Client: What surface does this antibody Fv cover on its target, a bacterial DUF465 domain-containing protein?

Target: MATLARSCVLLIPPTAKQEDATMQSAHLTALEAKHATLDRQISVETHRPAPDQSLLSSLKKRKLQVKQEISSL

Starting design: VH: QVQLVQSGAEVKKPGSSVKVSCKASGYIFTDYVIHWVRQAPGQGLEWIGVINPYFGKTAYNQKFKGRATITADKSTSTAYMELSSLRSEDTAVYYCARPDDDLLDDIHPMGVWGQGTLVTVSS VL: QIQLTQSPSSLSASVGDRVTITCSASSSINYVYWYQQKPGKAPKAWIYKTSNLQSGVPSRFSGSGSGTDYTLTISSLQPEDFATYYCQQDSSDPYTFGGGTKVEIK

The predicted pose of the binder on its target:
């Protein structure tokens, strides 16, 4: 329940970060797209007959990095 | 081969609307955002906005908010940019572009470009 | 909104010259991106994240900078380098471009 409140905290901390979050909406949109693409590619690779474990590890690491970037906005 | 192919040139009257299409091929359309950028004759580049085609989420340059509408049709792998209440200063070449990032690295946010669509607004 | 000011707006140079183009941001940005555009063509991505060359870009091109001040340098200008170069930022909405630097043959 708090995800929208944490990322958009419209009622509690109207700070420069919130205005900058609006100013970074394009960057957030691009990062969200990257995260979703990584998630889909992990699913695709996981369901292959012979999954490449090295690729899966790298994709999961990258997905976490992107999630951390989203959180820092 | 990754391609973005745009609709043809348009001549419009002031006060009307234009809808430019951008058909994507050679990749999974919903995996990448699509940007829209314009360039008035002899002028620089101006960012209009971006869409995530998977979720339909958009972000706009405030200058165009209220006049620009960016959409995507997953079934045809086509993005659209509609600009309403046209004025002569909207005369420009309109481009779509996507990132050329790979899965593991960020590269250029607008690495692949459509060929451009000239929109001329004249009375 | 972050304004990017490119300097010079145009220049004339000879083949073999060293050319430096600057891009100054009105406030600090994380990266600059560069494009090359020839007349009648869409822009081409040229340099990403300040200093990394796109695939196929000759090694005579380089990018550098941080904070508000960024440069694109051509160490020895070639005939195919005559074009307009744009910088761009994606640190703040809206994404903005510099006004361009036109590089012409002398």
């Amino acid at each position: 329940m708090a995800t929208l409140a944490r990322s958009c905290v419209l009622l509690i901390p109207p700070t420069a970060k919130q205005e900058d979050a609006t100013m970074q909406s394009a960057h957030l949109t691009a990062l969200e797209a990257k995260h979703a693409t990584l998630d889909r590619q992990i699913s695709v690779e996981t369901h292959r007959p012979a999954p490449d474990q090295s690729l899966l590890s790298s994709l999961k690491k990258r997905k976490l990095q992107v999630k951390q970037e989203i959180s820092s906005l | 081969q990754v391609q973005l192919v745009q609709s043809g040139a348009e001549v419009k009257k002031p006060g009307s609307s234009v809808k430019v299409s951008c058909k994507a091929s050679g990749y999974i359309f919903t995996d990448y955002v699509i940007h829209w950028v314009r360039q008035a004759p002899g002028q620089g580049l101006e960012w209009i906005g971006v869409i995530n085609p998977y979720f339909g989420k958009t972000a706009y340059n405030q200058k165009f908010k209220g006049r620009a509408t960016i959409t995507a049709d997953k079934s045809t792998s086509t993005a659209y940019m509609e600009l309403s209440s046209l004025r002569s200063e909207d005369t420009a070449v309109y481009y779509c572009a996507r990132p050329d990032d790979d899965l593991l690295d960020d590269i250029h946010p607008m690495g692949v470009w459509g060929q451009g669509t000239l929109v001329t607004v004249s009375s | 909104q972050i304004q990017l000011t490119q300097s010079p707006s145009s220049l004339s140079a000879s083949v073999g010259d060293r050319v430096t183009i600057t891009c100054s941001a009105s406030s600090s940005i994380n990266y600059v991106y560069w494009y090359q555009q020839k007349p009648g063509k869409a822009p081409k991505a040229w340099i990403y994240k300040t200093s990394n060359l796109q695939s196929g870009v000759p090694s005579r091109f380089s990018g550098s900078g941080s904070g508000t001040d960024y440069t694109l340098t051509i160490s020895s200008l070639q005939p195919e380098d005559f074009a307009t170069y744009y910088c761009q930022q994606d640190s703040s909405d809206p994404y903005t471009f510099g006004g361009g630097t036109k590089v012409e043959i002398k």

Consultant: It covers one face of a helix, the loop leading into it and part of a second helical stretch, a surface that mixes small side chains with leucines and charged groups. The structures are predictions, and every verdict on binding is computed from them rather than measured. H: and L: mark the binder's heavy and light chains, and target residues have no prefix. Numbering runs sequentially along each chain.

Client: The first round changes H:asparagine 52 to lysine and H:leucine 104 to tyrosine. The asparagine rests against Ala33, the leucine against Ser58 and Leu59. What happens?

Consultant: The pair is predicted to be strongly deleterious. No reliable binding arrangement emerges. Either larger side chain could crowd its helix, but their effects cannot be separated.

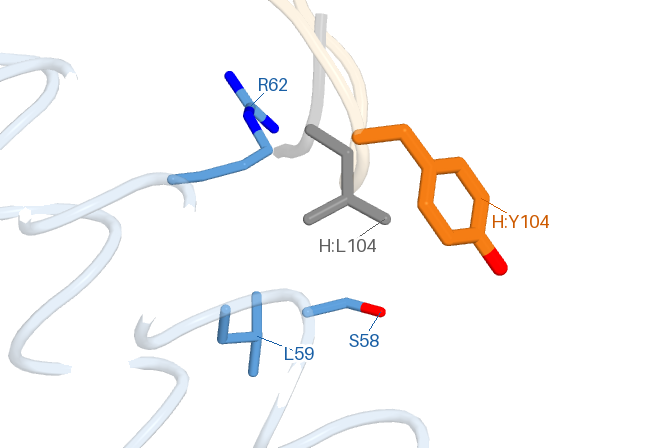
H:leucine 104 to tyrosine near Ser58, Leu59 and Arg62, with the old side chain gray, the new one orange and target residues blue. These views use one predicted model apiece and draw its polar contacts as dashes; the discussion ignores those that don't recur across predictions.

Client: What about H:tyrosine 54 to tryptophan, where the tyrosine lies against Arg40, with H:leucine 104 to aspartate at the Ser58 and Leu59 contact?

Consultant: This is predicted to be deleterious, and the binder's placement is uncertain. Putting a charge where leucine met leucine plausibly contributes.

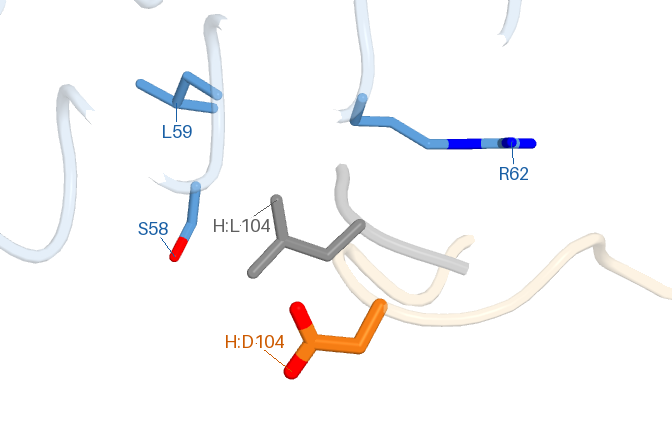
H:leucine 104 to aspartate, beside Ser58, Leu59 and Arg62.

Client: And H:tyrosine 54 to histidine alone, at that same Arg40 contact?

Consultant: That change is predicted to be beneficial and enters the working design. The smaller ring leaves Arg40 and only grazes Ala36, so the contacts do not explain the gain.

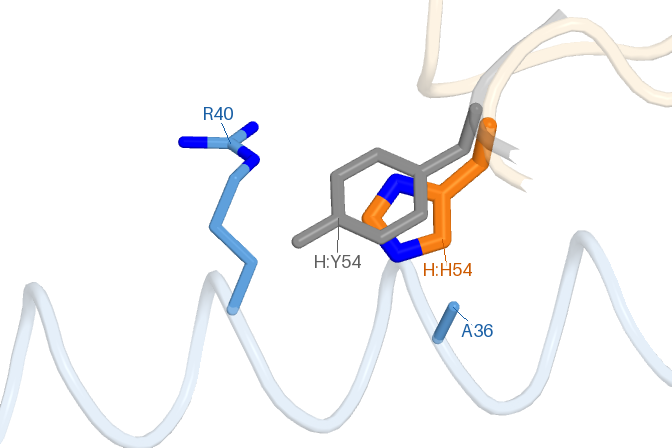
H:tyrosine 54 to histidine, with Ala36 and Arg40.

Client: Next come H:leucine 103 to glutamine and L:aspartate 93 to tryptophan. The leucine touches Gln41 and Leu59. The aspartate sits against Met23 and Gln24 and hydrogen-bonds to the backbone of Met23, Ser25 and Ala26.

Consultant: Together they are predicted to be strongly deleterious, leaving no dependable model of the complex. Tryptophan cannot accept hydrogen bonds as a carboxylate does, and glutamine is less hydrophobic than leucine, so both may cost something.

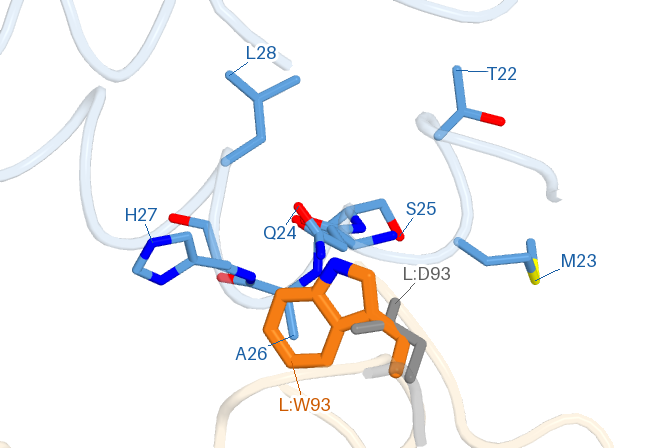
L:aspartate 93 to tryptophan, overlaid on the earlier pose beside Thr22 through Leu28.

Client: Suppose that loop contact changes from L:aspartate 93 to tyrosine, along with H:aspartate 106 to tryptophan? H:Asp106 forms salt bridges with Lys34 and Arg62, though it lies near the like-charged Glu69.

Consultant: The predicted effect is strongly deleterious, with no settled placement. Losing both carboxylates probably outweighs any relief of repulsion from Glu69.

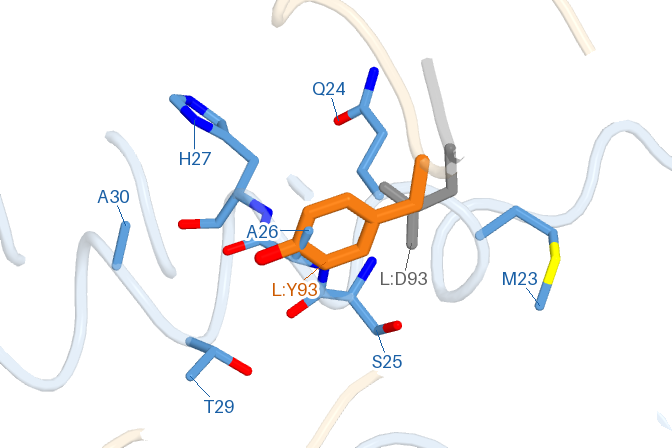
L:aspartate 93 to tyrosine, overlaid on the earlier pose near Met23, Ser25 and Ala26.

Client: Now H:isoleucine 28 to leucine, H:valine 33 to isoleucine and H:leucine 104 to aspartate. In the working design, the first touches Arg40, the second Thr29, and the third Ser58 and Leu59.

Consultant: This round is predicted to be deleterious. H:Leu28 keeps Arg40, and H:Ile33 shifts to Ala30. H:Asp104 gains a salt bridge and backbone hydrogen bond with Lys34 and leans on Arg62, which bonds to the H:Leu103 backbone but loses its bridge to H:Asp106. The new polar contacts may not repay that loss and the missing leucine packing.

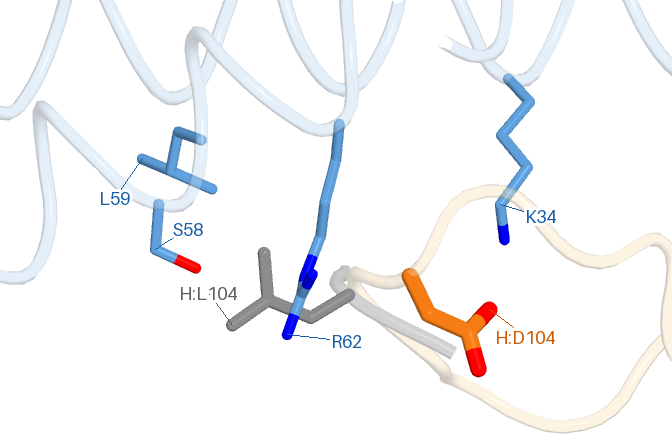
H:leucine 104 to aspartate among Lys34, Ser58, Leu59 and Arg62.

Client: How do H:alanine 59 to glycine and H:aspartate 101 to threonine fare? The alanine nestles against Ser25 and Ala26, while the aspartate just brushes Lys34.

Consultant: They are predicted to be strongly deleterious, and the new contacts cannot be trusted. Removing a close-fitting methyl group or a negative charge near Lys34 could be responsible.

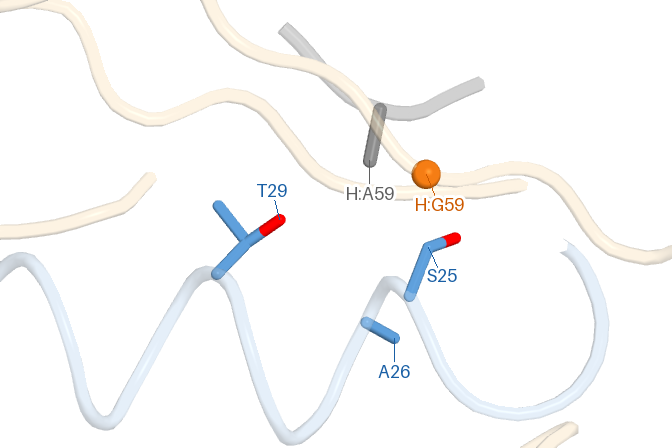
H:alanine 59 to glycine, facing Ser25, Ala26 and Thr29.

Client: Then H:tyrosine 32 to histidine, at a position without consistent target contact, and H:aspartate 106 to lysine, at the bridges to Lys34 and Arg62?

Consultant: The combination is predicted to be strongly deleterious. No clear docking results, but a positive charge facing two positive target residues is a likely cause.

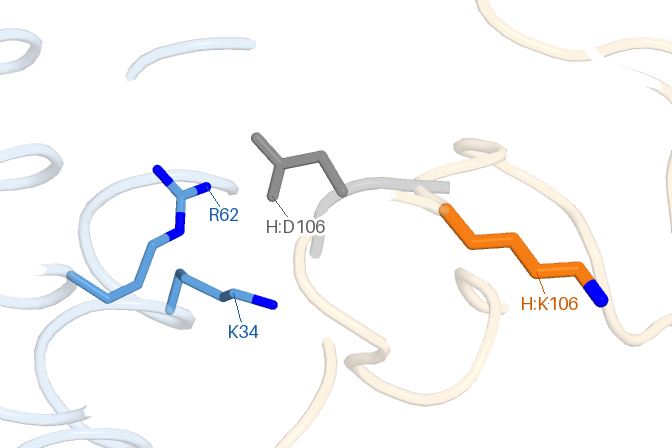
H:aspartate 106 to lysine, overlaid on the earlier pose with Lys34 and Arg62.

Client: Consider H:aspartate 31 to leucine, H:threonine 58 to isoleucine and H:aspartate 102 to glycine. H:Asp31 touches and hydrogen-bonds to Thr37 and pairs with Arg40. H:Thr58 skims Thr29, and the H:Asp102 backbone bonds to Lys34.

Consultant: These are predicted to be strongly deleterious. The backbone bonds to Thr37 and Lys34 survive, but H:Leu31 merely rests on Arg40. H:Ile58 makes backbone bonds with Thr22 and Gln24, while the light chain loses its bonds to Met23 and Gln24. The missing salt bridge and rearranged loop contacts may both matter.

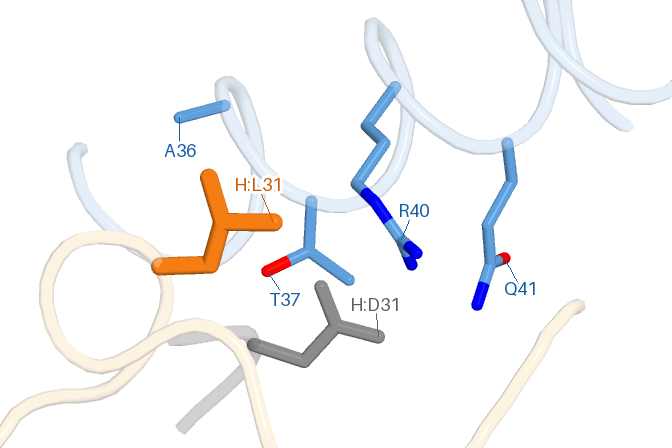
H:aspartate 31 to leucine, alongside Ala36, Thr37, Arg40 and Gln41.

Client: What of H:leucine 103 to threonine, at Gln41 and Leu59, with H:aspartate 106 to glutamate, at Lys34 and Arg62?

Consultant: A deleterious effect is predicted. H:Thr103 keeps Gln41 and bonds to Lys34 through its backbone, but no longer reaches Leu59. H:Glu106 bridges only to Arg62 and stays near Glu69, and L:Asp93 releases Met23. Reduced hydrophobic contact is one plausible cost.

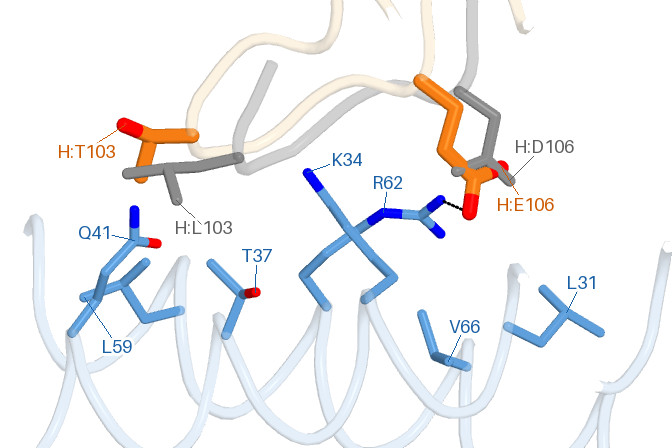
H:leucine 103 to threonine and H:aspartate 106 to glutamate, with Lys34, Gln41, Leu59 and Arg62.

Client: Another round combines H:lysine 57 to glycine, L:aspartate 93 to phenylalanine and L:tyrosine 95 to aspartate. The old residues respectively pair with Glu32, bond to the backbone around Ser25, and cover Ala26.

Consultant: It is predicted to be strongly deleterious, and the binder finds no convincing position. Stripping three kinds of interaction from one end of the site is probably too much.

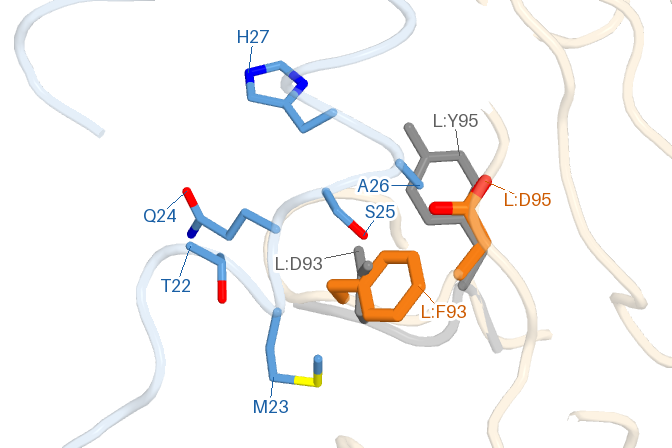
L:aspartate 93 to phenylalanine and L:tyrosine 95 to aspartate, overlaid on the earlier pose by Thr22 through His27.

Client: And H:alanine 59 to valine, H:leucine 104 to aspartate and L:aspartate 93 to asparagine? H:Ala59 and L:Asp93 both meet Ser25 and Ala26, and H:Leu104 meets Ser58 and Leu59.

Consultant: This set is also predicted to be strongly deleterious, with an unresolved interface. Other rounds containing H:Asp104 suffer less, which suggests an added cost from valine's bulk or asparagine's lack of charge.

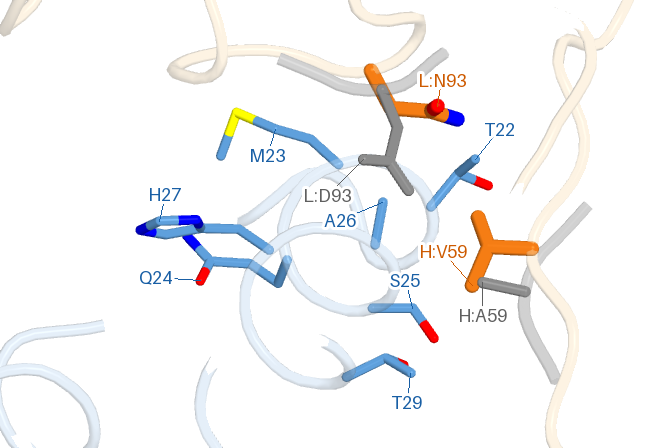
L:aspartate 93 to asparagine and H:alanine 59 to valine, around Met23, Ser25, Ala26 and Thr29.

Client: Next are H:valine 50 to isoleucine, H:aspartate 102 to glutamate and L:valine 32 to isoleucine. H:Val50 touches Ala26 and Thr29, the H:Asp102 backbone bonds to Lys34, and L:Val32 has no regular target partner.

Consultant: The trio is predicted to be beneficial, and all three join the working design. Their own contacts stay the same, while H:Leu103 gains Leu38. Slightly larger side chains may improve the fit, though no single change can take the credit.

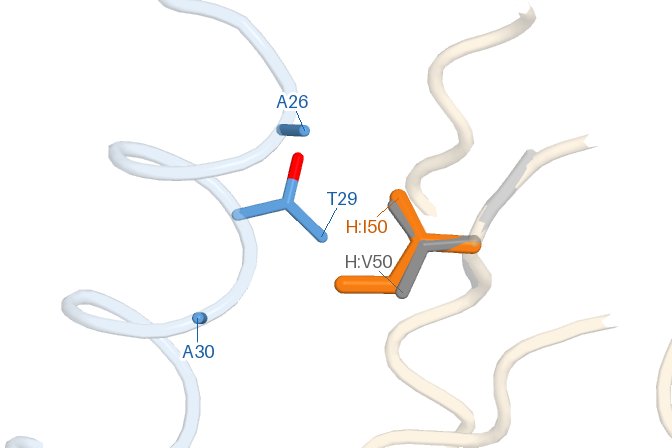
H:valine 50 to isoleucine, opposite Ala26, Thr29 and Ala30.

Client: What about returning H:glutamate 102 to aspartate, at that Lys34 bond, while changing H:proline 109 to glycine, which has no lasting target contact to begin with?

Consultant: Predicted to be beneficial, this pair is carried forward. H:Asp102 keeps the bond, and H:Gly109 stays off the target. H:Leu103 adds Thr37, and the H:Asp105 backbone bonds to Lys34 and Arg62, although H:Asp106 loses its Lys34 bridge and L:Asp93 its packing against Ala26. Glycine's flexibility may let the heavy chain's third binding loop settle differently.

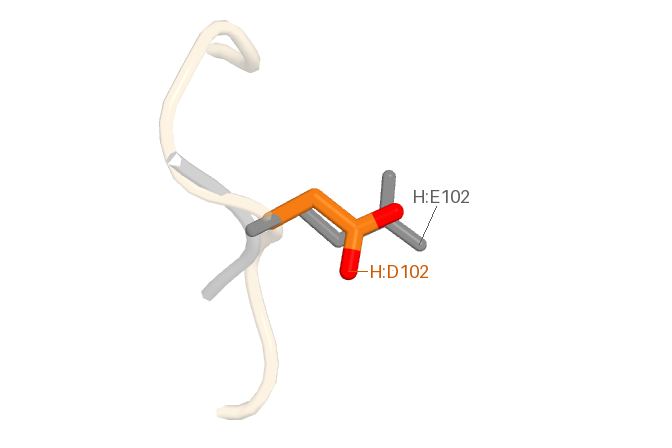
H:glutamate 102 to aspartate, with no target residue near enough to draw.

Client: How about H:asparagine 52 to methionine alone, where the asparagine touches Ala33?

Consultant: It is predicted to be neutral, so the working design keeps asparagine. Methionine reaches both Glu32 and Ala33, but H:Phe55 loses Ala36, perhaps an even trade.

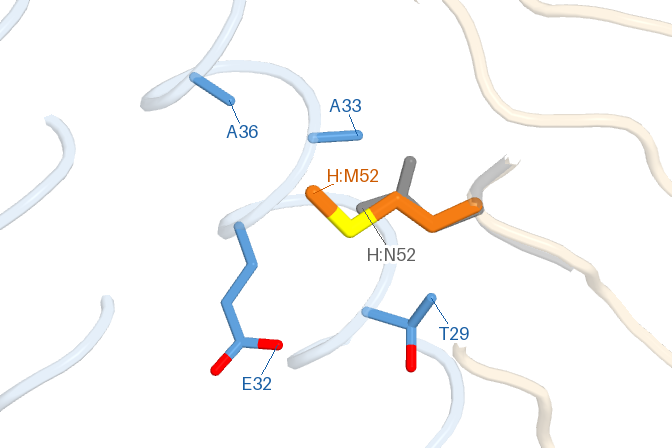
H:asparagine 52 to methionine, near Thr29, Glu32, Ala33 and Ala36.

Client: Take H:aspartate 101 to asparagine, H:aspartate 105 to phenylalanine and L:aspartate 90 to tyrosine. H:Asp101 now forms a salt bridge with Lys34, the H:Asp105 backbone bonds to Lys34 and Arg62, and L:Asp90 grazes His27.

Consultant: The result is predicted to be strongly deleterious. H:Asn101 loses steady contact, H:Phe105 holds only Arg62, and L:Tyr90 still just brushes His27. H:Asp102 and H:Leu103 also release Lys34, so the unravelling of that lysine's network is the likely reason.

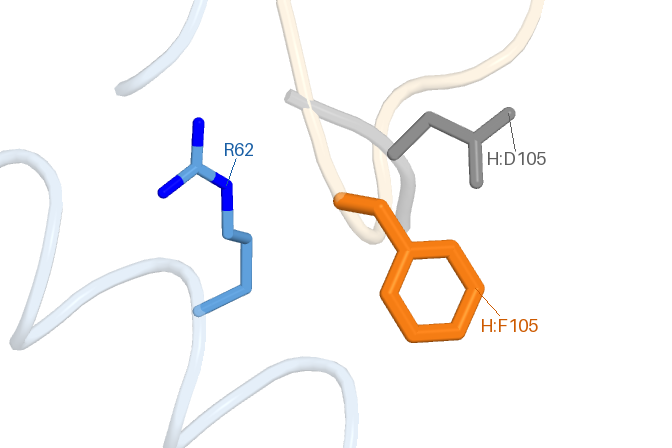
H:aspartate 105 to phenylalanine, beside Arg62.

Client: What if the changes are L:aspartate 90 to glycine, at that faint His27 contact, and L:tyrosine 95 to arginine, where the ring covers Ala26 and His27?

Consultant: They are predicted to be strongly deleterious, and no trustworthy complex forms in the model. Flexible, charged arginine is probably a poor substitute for the flat ring.

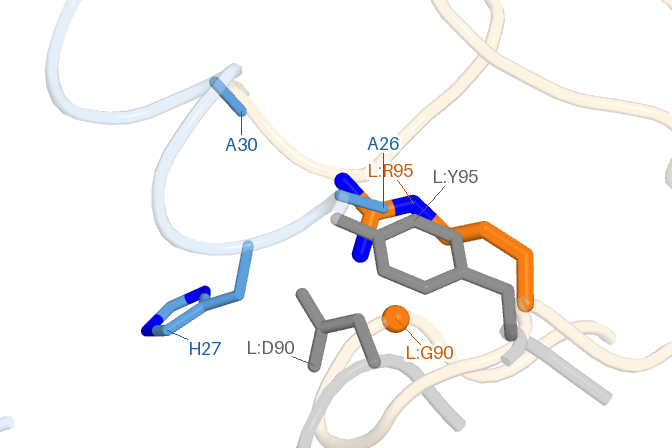
L:tyrosine 95 to arginine and L:aspartate 90 to glycine, with Ala26, His27 and Ala30.

Client: And H:isoleucine 50 to alanine, H:lysine 57 to asparagine and L:aspartate 93 to serine? The isoleucine covers Ala26, Thr29 and Ala30, the lysine now skims Thr29, and the aspartate touches Ser25 and bonds to the Ala26 backbone.

Consultant: This round is predicted to be strongly deleterious. The binder moves elsewhere, with H:Ala50 and H:Asn57 against Pro49, H:Asn57 bonding to His47 and L:Ser93 to Asp52. The shorter side chains presumably fail to hold the patch around Ala26.

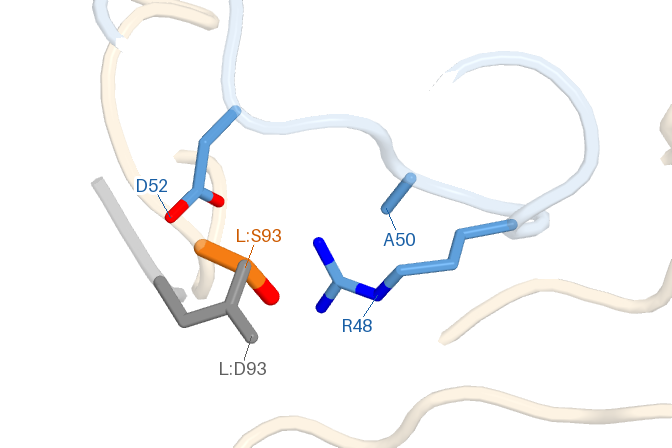
L:aspartate 93 to serine, with the old binder overlaid on the variant's pose near Arg48, Ala50 and Asp52.

Client: Which design comes out best overall?

Consultant: This one: VH: QVQLVQSGAEVKKPGSSVKVSCKASGYIFTDYVIHWVRQAPGQGLEWIGIINPHFGKTAYNQKFKGRATITADKSTSTAYMELSSLRSEDTAVYYCARPDDDLLDDIHGMGVWGQGTLVTVSS VL: QIQLTQSPSSLSASVGDRVTITCSASSSINYIYWYQQKPGKAPKAWIYKTSNLQSGVPSRFSGSGSGTDYTLTISSLQPEDFATYYCQQDSSDPYTFGGGTKVEIK

It carries H:valine 50 to isoleucine, H:tyrosine 54 to histidine, H:proline 109 to glycine and L:valine 32 to isoleucine. Relative to the start, the set is predicted to be strongly beneficial, and the interface is modelled with confidence.

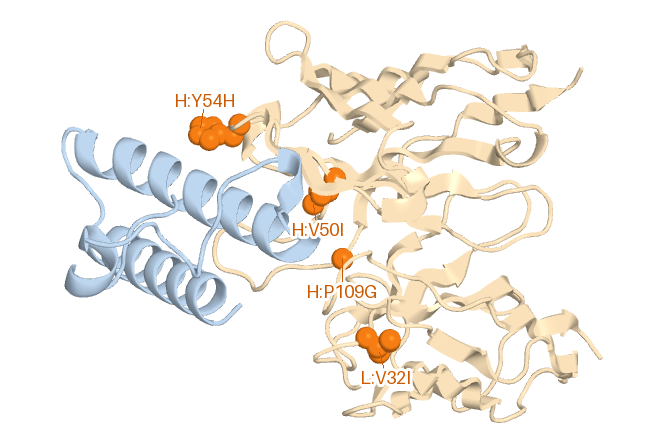
The whole final complex, with the target pale blue, the binder pale orange and side chains that differ from the start as orange spheres.

Client: So what does this target want from a binder?

Consultant: The predictions favor close packing over the small residues from Ala26 to Ala36, supplied by aliphatic H:Val33 and H:Ile50 and aromatic H:Trp47, H:Phe55 and L:Tyr95. At the start of that helix they favor L:Asp93, a short acidic side chain that bonds to the target backbone.

They also favor acids facing the basic residues: H:Asp31 at Arg40, H:Asp101 at Lys34 and H:Asp106 at Arg62. Backbone bonds from the same loop as the latter two reinforce them, possibly helped by H:Gly109, while H:Leu103 and H:Leu104 provide hydrophobic cover around Leu59. Single changes show a predicted preference for histidine over tyrosine at H:54 and tolerance for methionine at H:52.

The remaining evidence comes from combined changes, so individual blame is uncertain. Still, the predictions argue against removing or reversing those negative charges, making the two leucines polar, or replacing the close-fitting side chains around Ala26 with ones of very different size or charge.